# Editing an antibody against a Chitinophaga pinensis protein

The target is a T9SS type A sorting domain-containing protein from Chitinophaga pinensis.

Target sequence: MGKDAHTMGKNILLYPNPAQSSIRFQFSAQQARMSIFDAVGRQVVPASVIYAGQAIDISQLPTGVYLIQLDINGKKTVKHLLKTAE

Starting antibody Fv, numbered sequentially along each chain: VH: QVQLQESGPGLVKPSETLSLTCTVSGGSISESIYLWGWIRQPPGKGLEWIGSIHIIGITVYNPSLKSRVTISVDTSKNQFSLKMNSMTAADTAVYYCARINVGIYDDSGHPPENAELYWGQGTLVTVSS VL: QSALTQPPSVSGAPGQRVAISCTGSSANIGADTQVHWYQQLPRTAPKLLIYGNNKRPSGVPDRFSGSQSGTSASLVITGLQPEDEADYFCQSVDTSKNMRVFGTGTKVTVL

Predicted complex (target, then binder):
Amino acid sequence: MGKDAHTMGKNILLYPNPAQSSIRFQFSAQQARMSIFDAVGRQVVPASVIYAGQAIDISQLPTGVYLIQLDINGKKTVKHLLKTAE
Amino acid sequence: QVQLQESGPGLVKPSETLSLTCTVSGGSISESIYLWGWIRQPPGKGLEWIGSIHIIGITVYNPSLKSRVTISVDTSKNQFSLKMNSMTAADTAVYYCARINVGIYDDSGHPPENAELYWGQGTLVTVSS
Amino acid sequence: QSALTQPPSVSGAPGQRVAISCTGSSANIGADTQVHWYQQLPRTAPKLLIYGNNKRPSGVPDRFSGSQSGTSASLVITGLQPEDEADYFCQSVDTSKNMRVFGTGTKVTVL
């Protein structure tokens, strides 16, 4: 008996937020596919596989608001990121 | 199949506020892979982007309109809305709502077919005394 | 407001080839941007014709093709048909203004 697909997104944490140079995700699955989009939906970081607690370098992203999509077992969830100056 | 339908007054007096609503059917406004946007087209002229909203509350507005535009969502009614203050005759246009799919891109960053705008039917708004 | 530049009109006889240019700047048409094209019949909403610079959605005839090079994009219609008479708009994202921008529009007339 598995969880409802809607509940998986509620257990995903992005930190820190705001962030300057790096971020991490907390989630219970083995891995996720991460993509980063700007606030108008343009992809700025191509999809790649990430693991829970992995440090993700965002130092090259300009200051602004980003939408980060995680795909975990086919279920897509979006978290927002506020990127600030270092 | 998703459908978008604009509703609101067809006539607005100068200096008053336009209020339009877009009703989404055949799909959910709460799906996180979409942005919801507004576009206008003055009669016989080109298209102008107004702005967009994501369900988590992130808005982006055309800088030339930002001071008088608000876009919001109402998840209980599966709707999103446009308010535009201080209307003038120059604001007479057909107003379209739209869905933008920010879904999964392939490994090369190419968008899927449905990453483009999906348009509503359009509603004419005339600003006249 | 900024717009992508298109010729106001082009025309051709049935069966001929027409091309529509869409000219921008590095902020809105470049190596990392995608240009989309829409067909707008009178008093209707625009309909997607070409996405991702050069891809055709299902149901769009192969006589429509798109390309992008430098800060310009092009829509080509071969084998022009009377039903192709419409307005055509290009669209991209302007990264300096953080917004979607449209071309000025081109009326295609079939002679």

All structures and binding effects here come from computation rather than measurement.

## Trial 1

What does VH S32G, in CDR-H1, do to binding?

Result: Predicted binding is about the same, so the starting design remains the current lead. Serine rests against target Val78, whereas glycine, lacking a side chain, only grazes it, and the pose shifts. That packing appears dispensable.

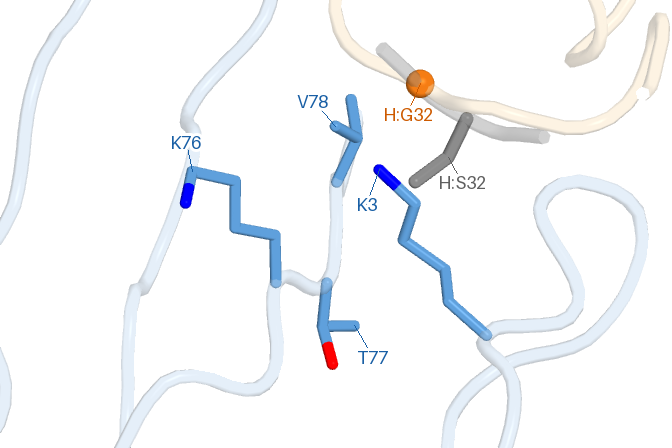
VH S32G near target Thr77 and Val78, with the old side chain gray, the new one orange and target residues blue. Only one of the repeated predictions is pictured each time, with dashes for its possible hydrogen bonds; the text counts only contacts that most of the models share.

## Trial 2

How does VH I56S, in CDR-H2, fare?

Result: It is predicted to bind more tightly and becomes the current lead. Both side chains lie against target His80. Small, polar serine may suit the histidine ring better than bulky isoleucine.

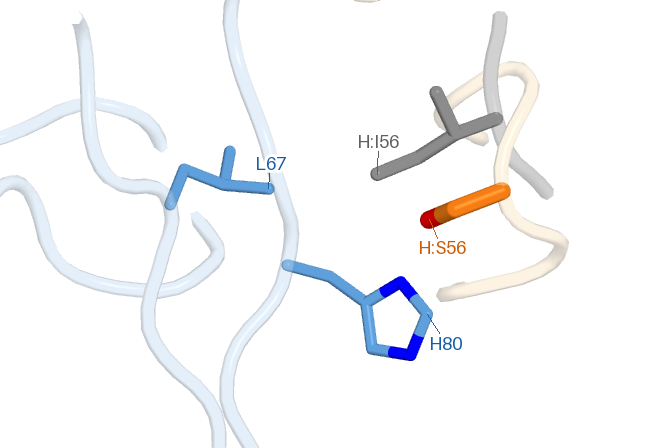
VH I56S beside target Leu67 and His80.

## Trial 3

What follows from VH D107Y, in CDR-H3?

Result: Predicted binding hardly changes, and the edit is dropped. The aspartate forms a salt bridge with target Arg33 in the starting design but has no stable contact in the current lead. Tyrosine merely brushes target Gln43, so little is lost or gained.

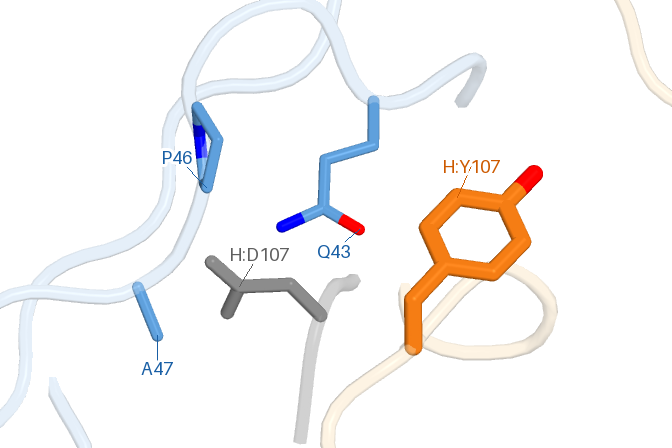
VH D107Y near target Gln43, Pro46 and Ala47.

## Trial 4

What happens when VH D106Y in CDR-H3 joins VL N98L in CDR-L3?

Result: The pair is predicted to bind more tightly, and both edits are kept. VL Leu98 packs against target Asp38 and Val40, which asparagine only skimmed, and the VL Asp32 backbone gains a hydrogen bond to target Arg42. VH Tyr106 loses aspartate's faint contacts with target Arg33 and Lys76. Better nonpolar packing could explain the gain, though neither edit is tested alone.

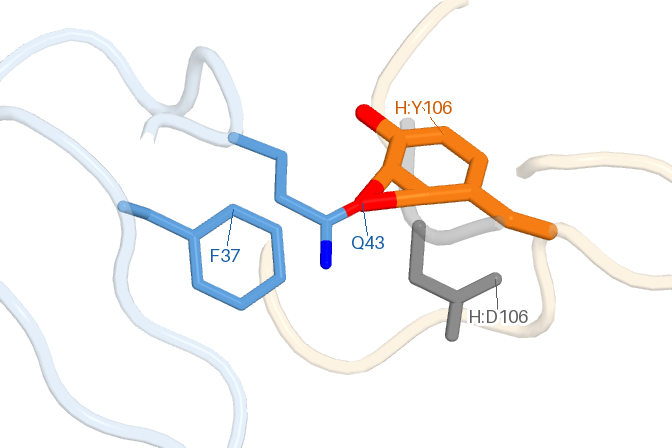
VH D106Y near target Phe37 and Gln43, with the old binder laid onto the new pose.

## Trial 5

How do VH Y105K in CDR-H3 and VL R100A in CDR-L3 affect binding?

Result: This variant is predicted to bind far more weakly, with no reliable pose, and is discarded. VH Tyr105 has no stable contact in the current lead, while VL Arg100 hydrogen-bonds to the backbone of target Val40. Alanine's side chain cannot make that bond, a plausible cause, although the lysine may contribute.

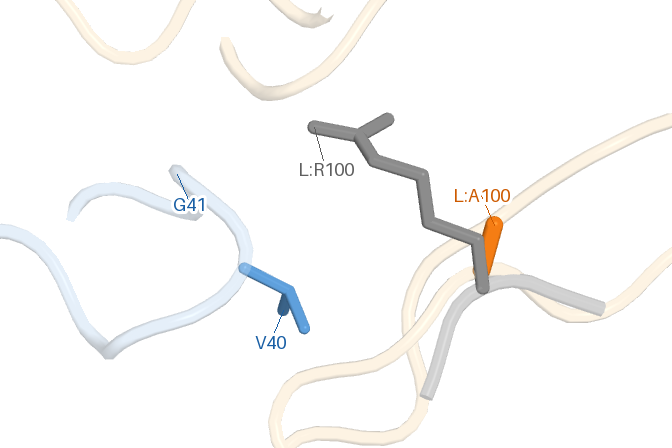
VL R100A near target Val40 and Gly41, with the variant laid onto the earlier pose.

## Trial 6

What is the effect of VH L35V, in CDR-H1?

Result: The design is predicted to bind much more weakly, and leucine stays. VH Leu35 nestles against target Val40 and Leu67; with valine, no trustworthy pose emerges. Valine is also hydrophobic, but may be too short to reach both.

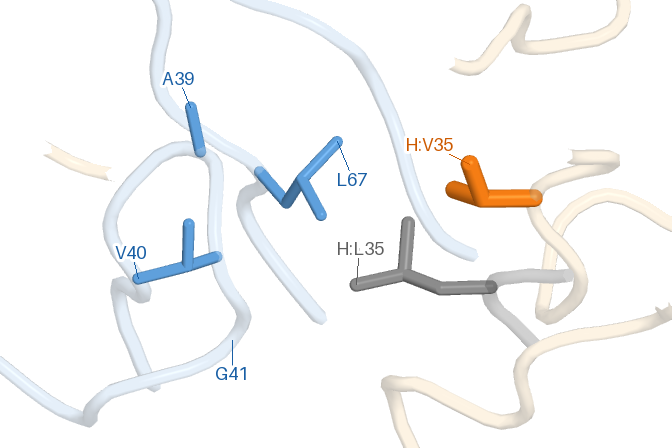
VH L35V near target Val40 and Leu67.

## Trial 7

What about VH L35F together with VL D32Q in CDR-L1?

Result: The pair is predicted to bind far more weakly and is rejected. Phenylalanine retains target Leu67 but loses Val40, and VL Gln32 lacks the backbone bond to target Arg42. Packing also disappears between VH Val60 and target Val40, VH Ile33 and target Lys76, and VL Val93 and target Arg42, although VL Arg100 now leans on Val40. The ring may unsettle the fit, but either edit could be responsible.

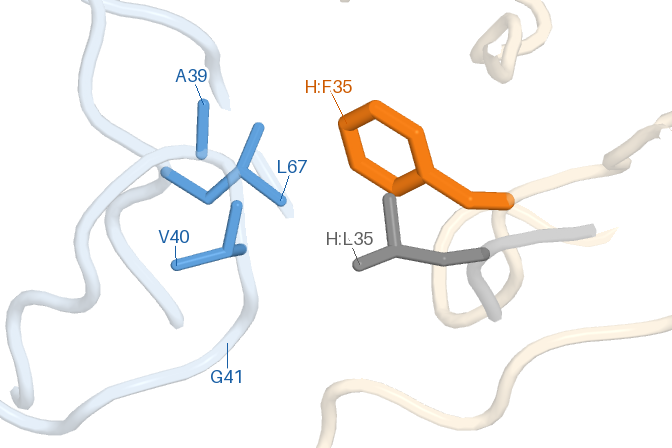
VH L35F near target Val40 and Leu67.

## Trial 8

Where do VH I58Y in CDR-H2 and VH Y105V leave the design?

Result: It is predicted to bind more weakly, so neither is kept. VH Tyr58 holds target Val65 but loses His80, which gains a hydrogen bond from VH Ser56. VH Leu35 and Val60 release target Val40, and the VL Asp32 bond disappears. VH position 105 has no stable contact either way, so tyrosine's bulk at 58 is the likelier, though unproven, cause.

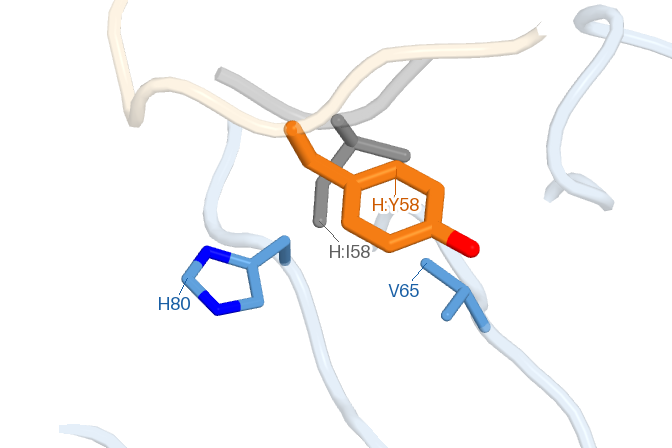
VH I58Y beside target Val65 and His80.

## Trial 9

What comes of combining VH S32N with VH S52T?

Result: Predicted binding is essentially level, and the current lead stands. VH Asn32 preserves serine's packing and hydrogen bond with target Val78, the latter to its backbone, and adds both kinds of contact with Thr77. VH Thr52 grazes target Ala39, and VL Arg100 gains packing against target Val40. Extra contacts need not bring an advantage.

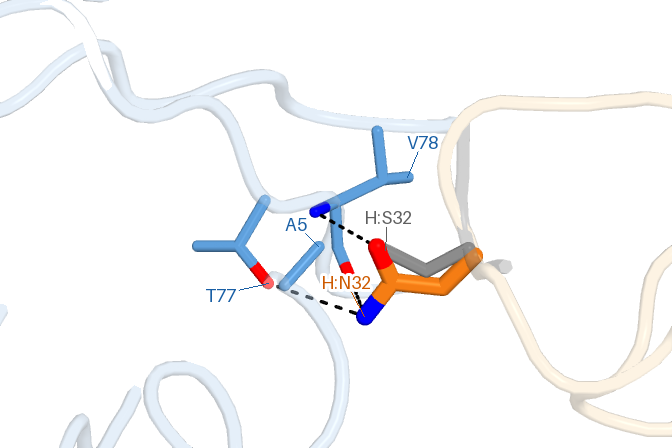
VH S32N beside target Thr77 and Val78.

## Trial 10

How does the antibody respond to VH I58V?

Result: It is predicted to bind more tightly, and valine is carried forward. Like isoleucine, it packs against target Val65 and His80, while VL Thr95 loses contact with target Arg42. The contacts do not explain the gain; one carbon fewer may simply fit more comfortably.

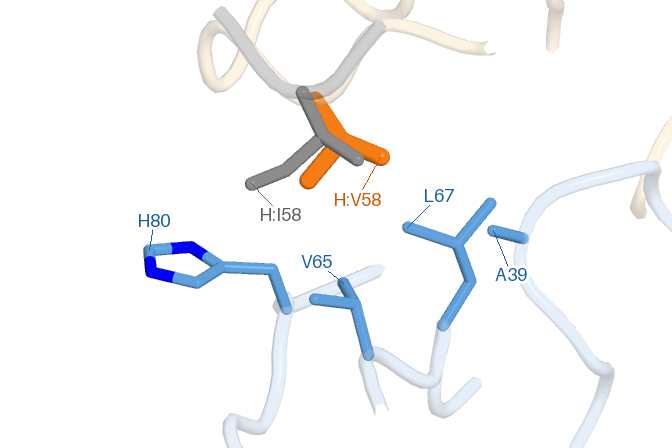
VH I58V beside target Val65 and His80.

## Trial 11

What do VH V102L and VH Y106W, both in CDR-H3, do together?

Result: This design is predicted to bind more tightly and becomes the current lead. VH Leu102 extends valine's contacts with target Phe37 and Leu67 to Gly41 and Val78, and VL Thr95 regains target Arg42. VH Trp106 loses the packing that tyrosine had acquired against target Arg33, and VH Ile104 gives up target Phe37 and a backbone bond to Gln69. Leucine probably fills the hydrophobic patch better, although its effect is not isolated.

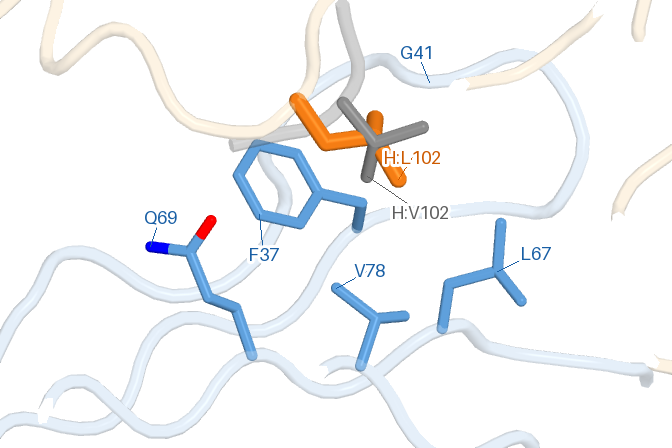
VH V102L among target Phe37, Gly41, Leu67 and Val78.

## Trial 12

How do VH V60D in CDR-H2 and VL L98K fare?

Result: The variant is predicted to bind much more weakly and is set aside. VH Val60 packs against target Ala39 and Val40, and VL Leu98 against target Asp38 and Val40. In a different pose, aspartate only brushes Ala39, and lysine Val40 and Pro62. Charges probably suit this largely nonpolar spot poorly, though their separate effects are unknown.

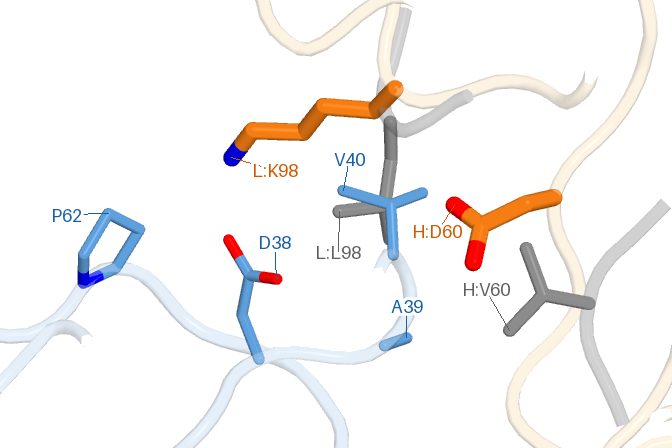
VH V60D and VL L98K near target Asp38, Ala39, Val40 and Pro62.

## Trial 13

What changes with VH L102F?

Result: The design is predicted to bind more weakly, so leucine remains. Phenylalanine reaches the same four target residues, but VH Ile33 loses target Val78. The rigid ring may crowd its neighbors.

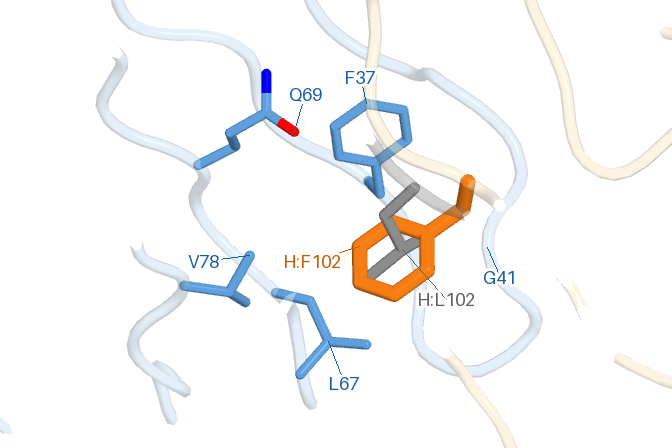
VH L102F among target Phe37, Gly41, Leu67 and Val78.

## Trial 14

What if VH V58I is paired with VH L102Y?

Result: Together they are predicted to bind far more weakly, and both are dropped. VH Ile58 keeps target Val65 and His80, but VH Tyr102 and Ile33 both lose target Val78. Earlier trials favor valine over isoleucine at 58 and leucine over a ring at 102, so two penalties may be adding up.

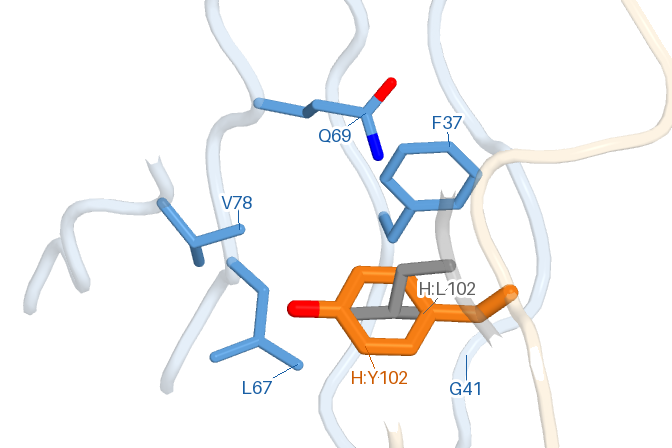
VH L102Y near target Phe37, Leu67 and Val78.

## Trial 15

What is the outcome of VH V58S with VL D32G?

Result: This pair is predicted to bind much more weakly and is not retained. Serine scarcely reaches target Val65 and His80. VL Gly32 loses the backbone bond to target Arg42, although VL Thr33 now packs there. Reduced hydrophobic contact, a more flexible loop, or both could be responsible.

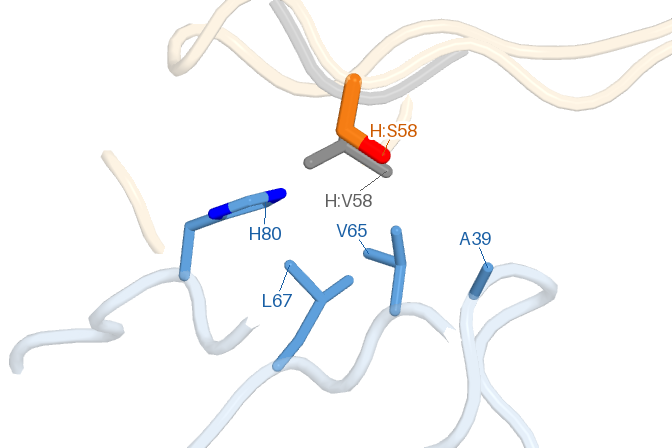
VH V58S near target Val65 and His80.

## Trial 16

How does VH L35R affect the design?

Result: It is predicted to bind far more weakly, with no dependable pose, and is rejected. A long, positively charged side chain probably cannot replace leucine against hydrophobic target Val40 and Leu67.

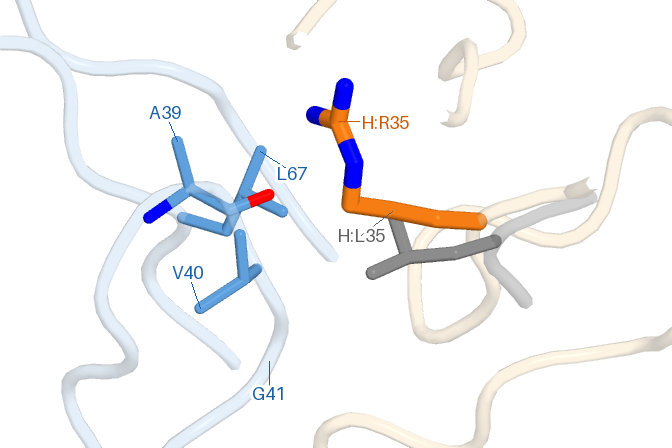
VH L35R near target Val40 and Leu67, with the variant laid onto the earlier pose.

## Trial 17

And what does VH L35D do?

Result: This variant is also predicted to bind far more weakly and lacks a reliable pose, so leucine stays. Aspartate resembles leucine in shape, but burying its charge against target Val40 and Leu67 is likely costly.

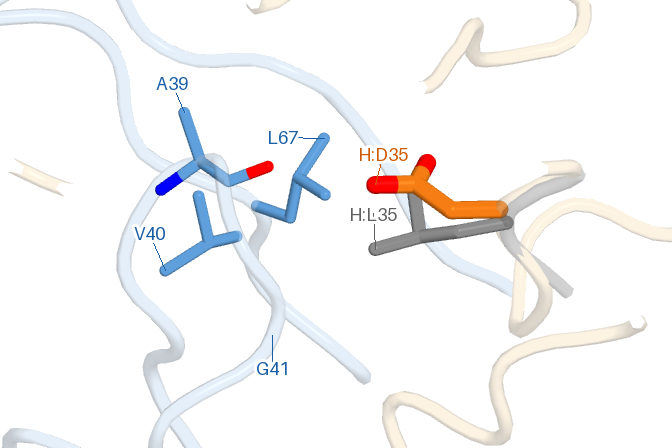
VH L35D near target Val40 and Leu67, with the variant laid onto the earlier pose.

## What this target wants

The best design comes from trial 11 and differs from the start by VH I56S, I58V, V102L and D106W, plus VL N98L. It is predicted to bind far more tightly than the start, with a confidently modelled interface.

Final sequence: VH: QVQLQESGPGLVKPSETLSLTCTVSGGSISESIYLWGWIRQPPGKGLEWIGSIHISGVTVYNPSLKSRVTISVDTSKNQFSLKMNSMTAADTAVYYCARINLGIYWDSGHPPENAELYWGQGTLVTVSS VL: QSALTQPPSVSGAPGQRVAISCTGSSANIGADTQVHWYQQLPRTAPKLLIYGNNKRPSGVPDRFSGSQSGTSASLVITGLQPEDEADYFCQSVDTSKLMRVFGTGTKVTVL

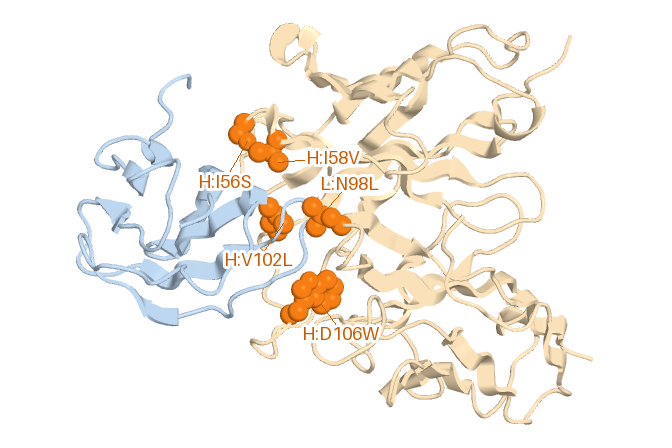
The final complex, with the target pale blue, the binder pale orange and the changed side chains as orange spheres.

The predictions favor closely fitted aliphatic side chains over the target's hydrophobic strands and the adjoining loop. VH Leu35 covers target Val40 and Leu67, and every replacement tried fares much worse. VH Leu102 spans target Phe37, Gly41, Leu67 and Val78. Around target His80, the preference is for small residues: VH Ser56, and VH Val58, which also meets target Val65.

VH Val60 and VL Leu98 enclose target Val40, while VL Arg100 hydrogen-bonds to its backbone and the VL Asp32 backbone bonds to target Arg42. These four seem worth preserving, although each was changed only alongside another edit. In the final model, VH Tyr105 also hydrogen-bonds to target Gln69 and Asp71. VH positions 32 and 107 tolerate the changes tried.

The predictions argue against shortening or charging VH Leu35 and against aromatic rings at VH 102. On the less certain evidence of paired edits, they also disfavor rings at VH 35 and 58, serine at VH 58, and charges at VH 60 and VL 98.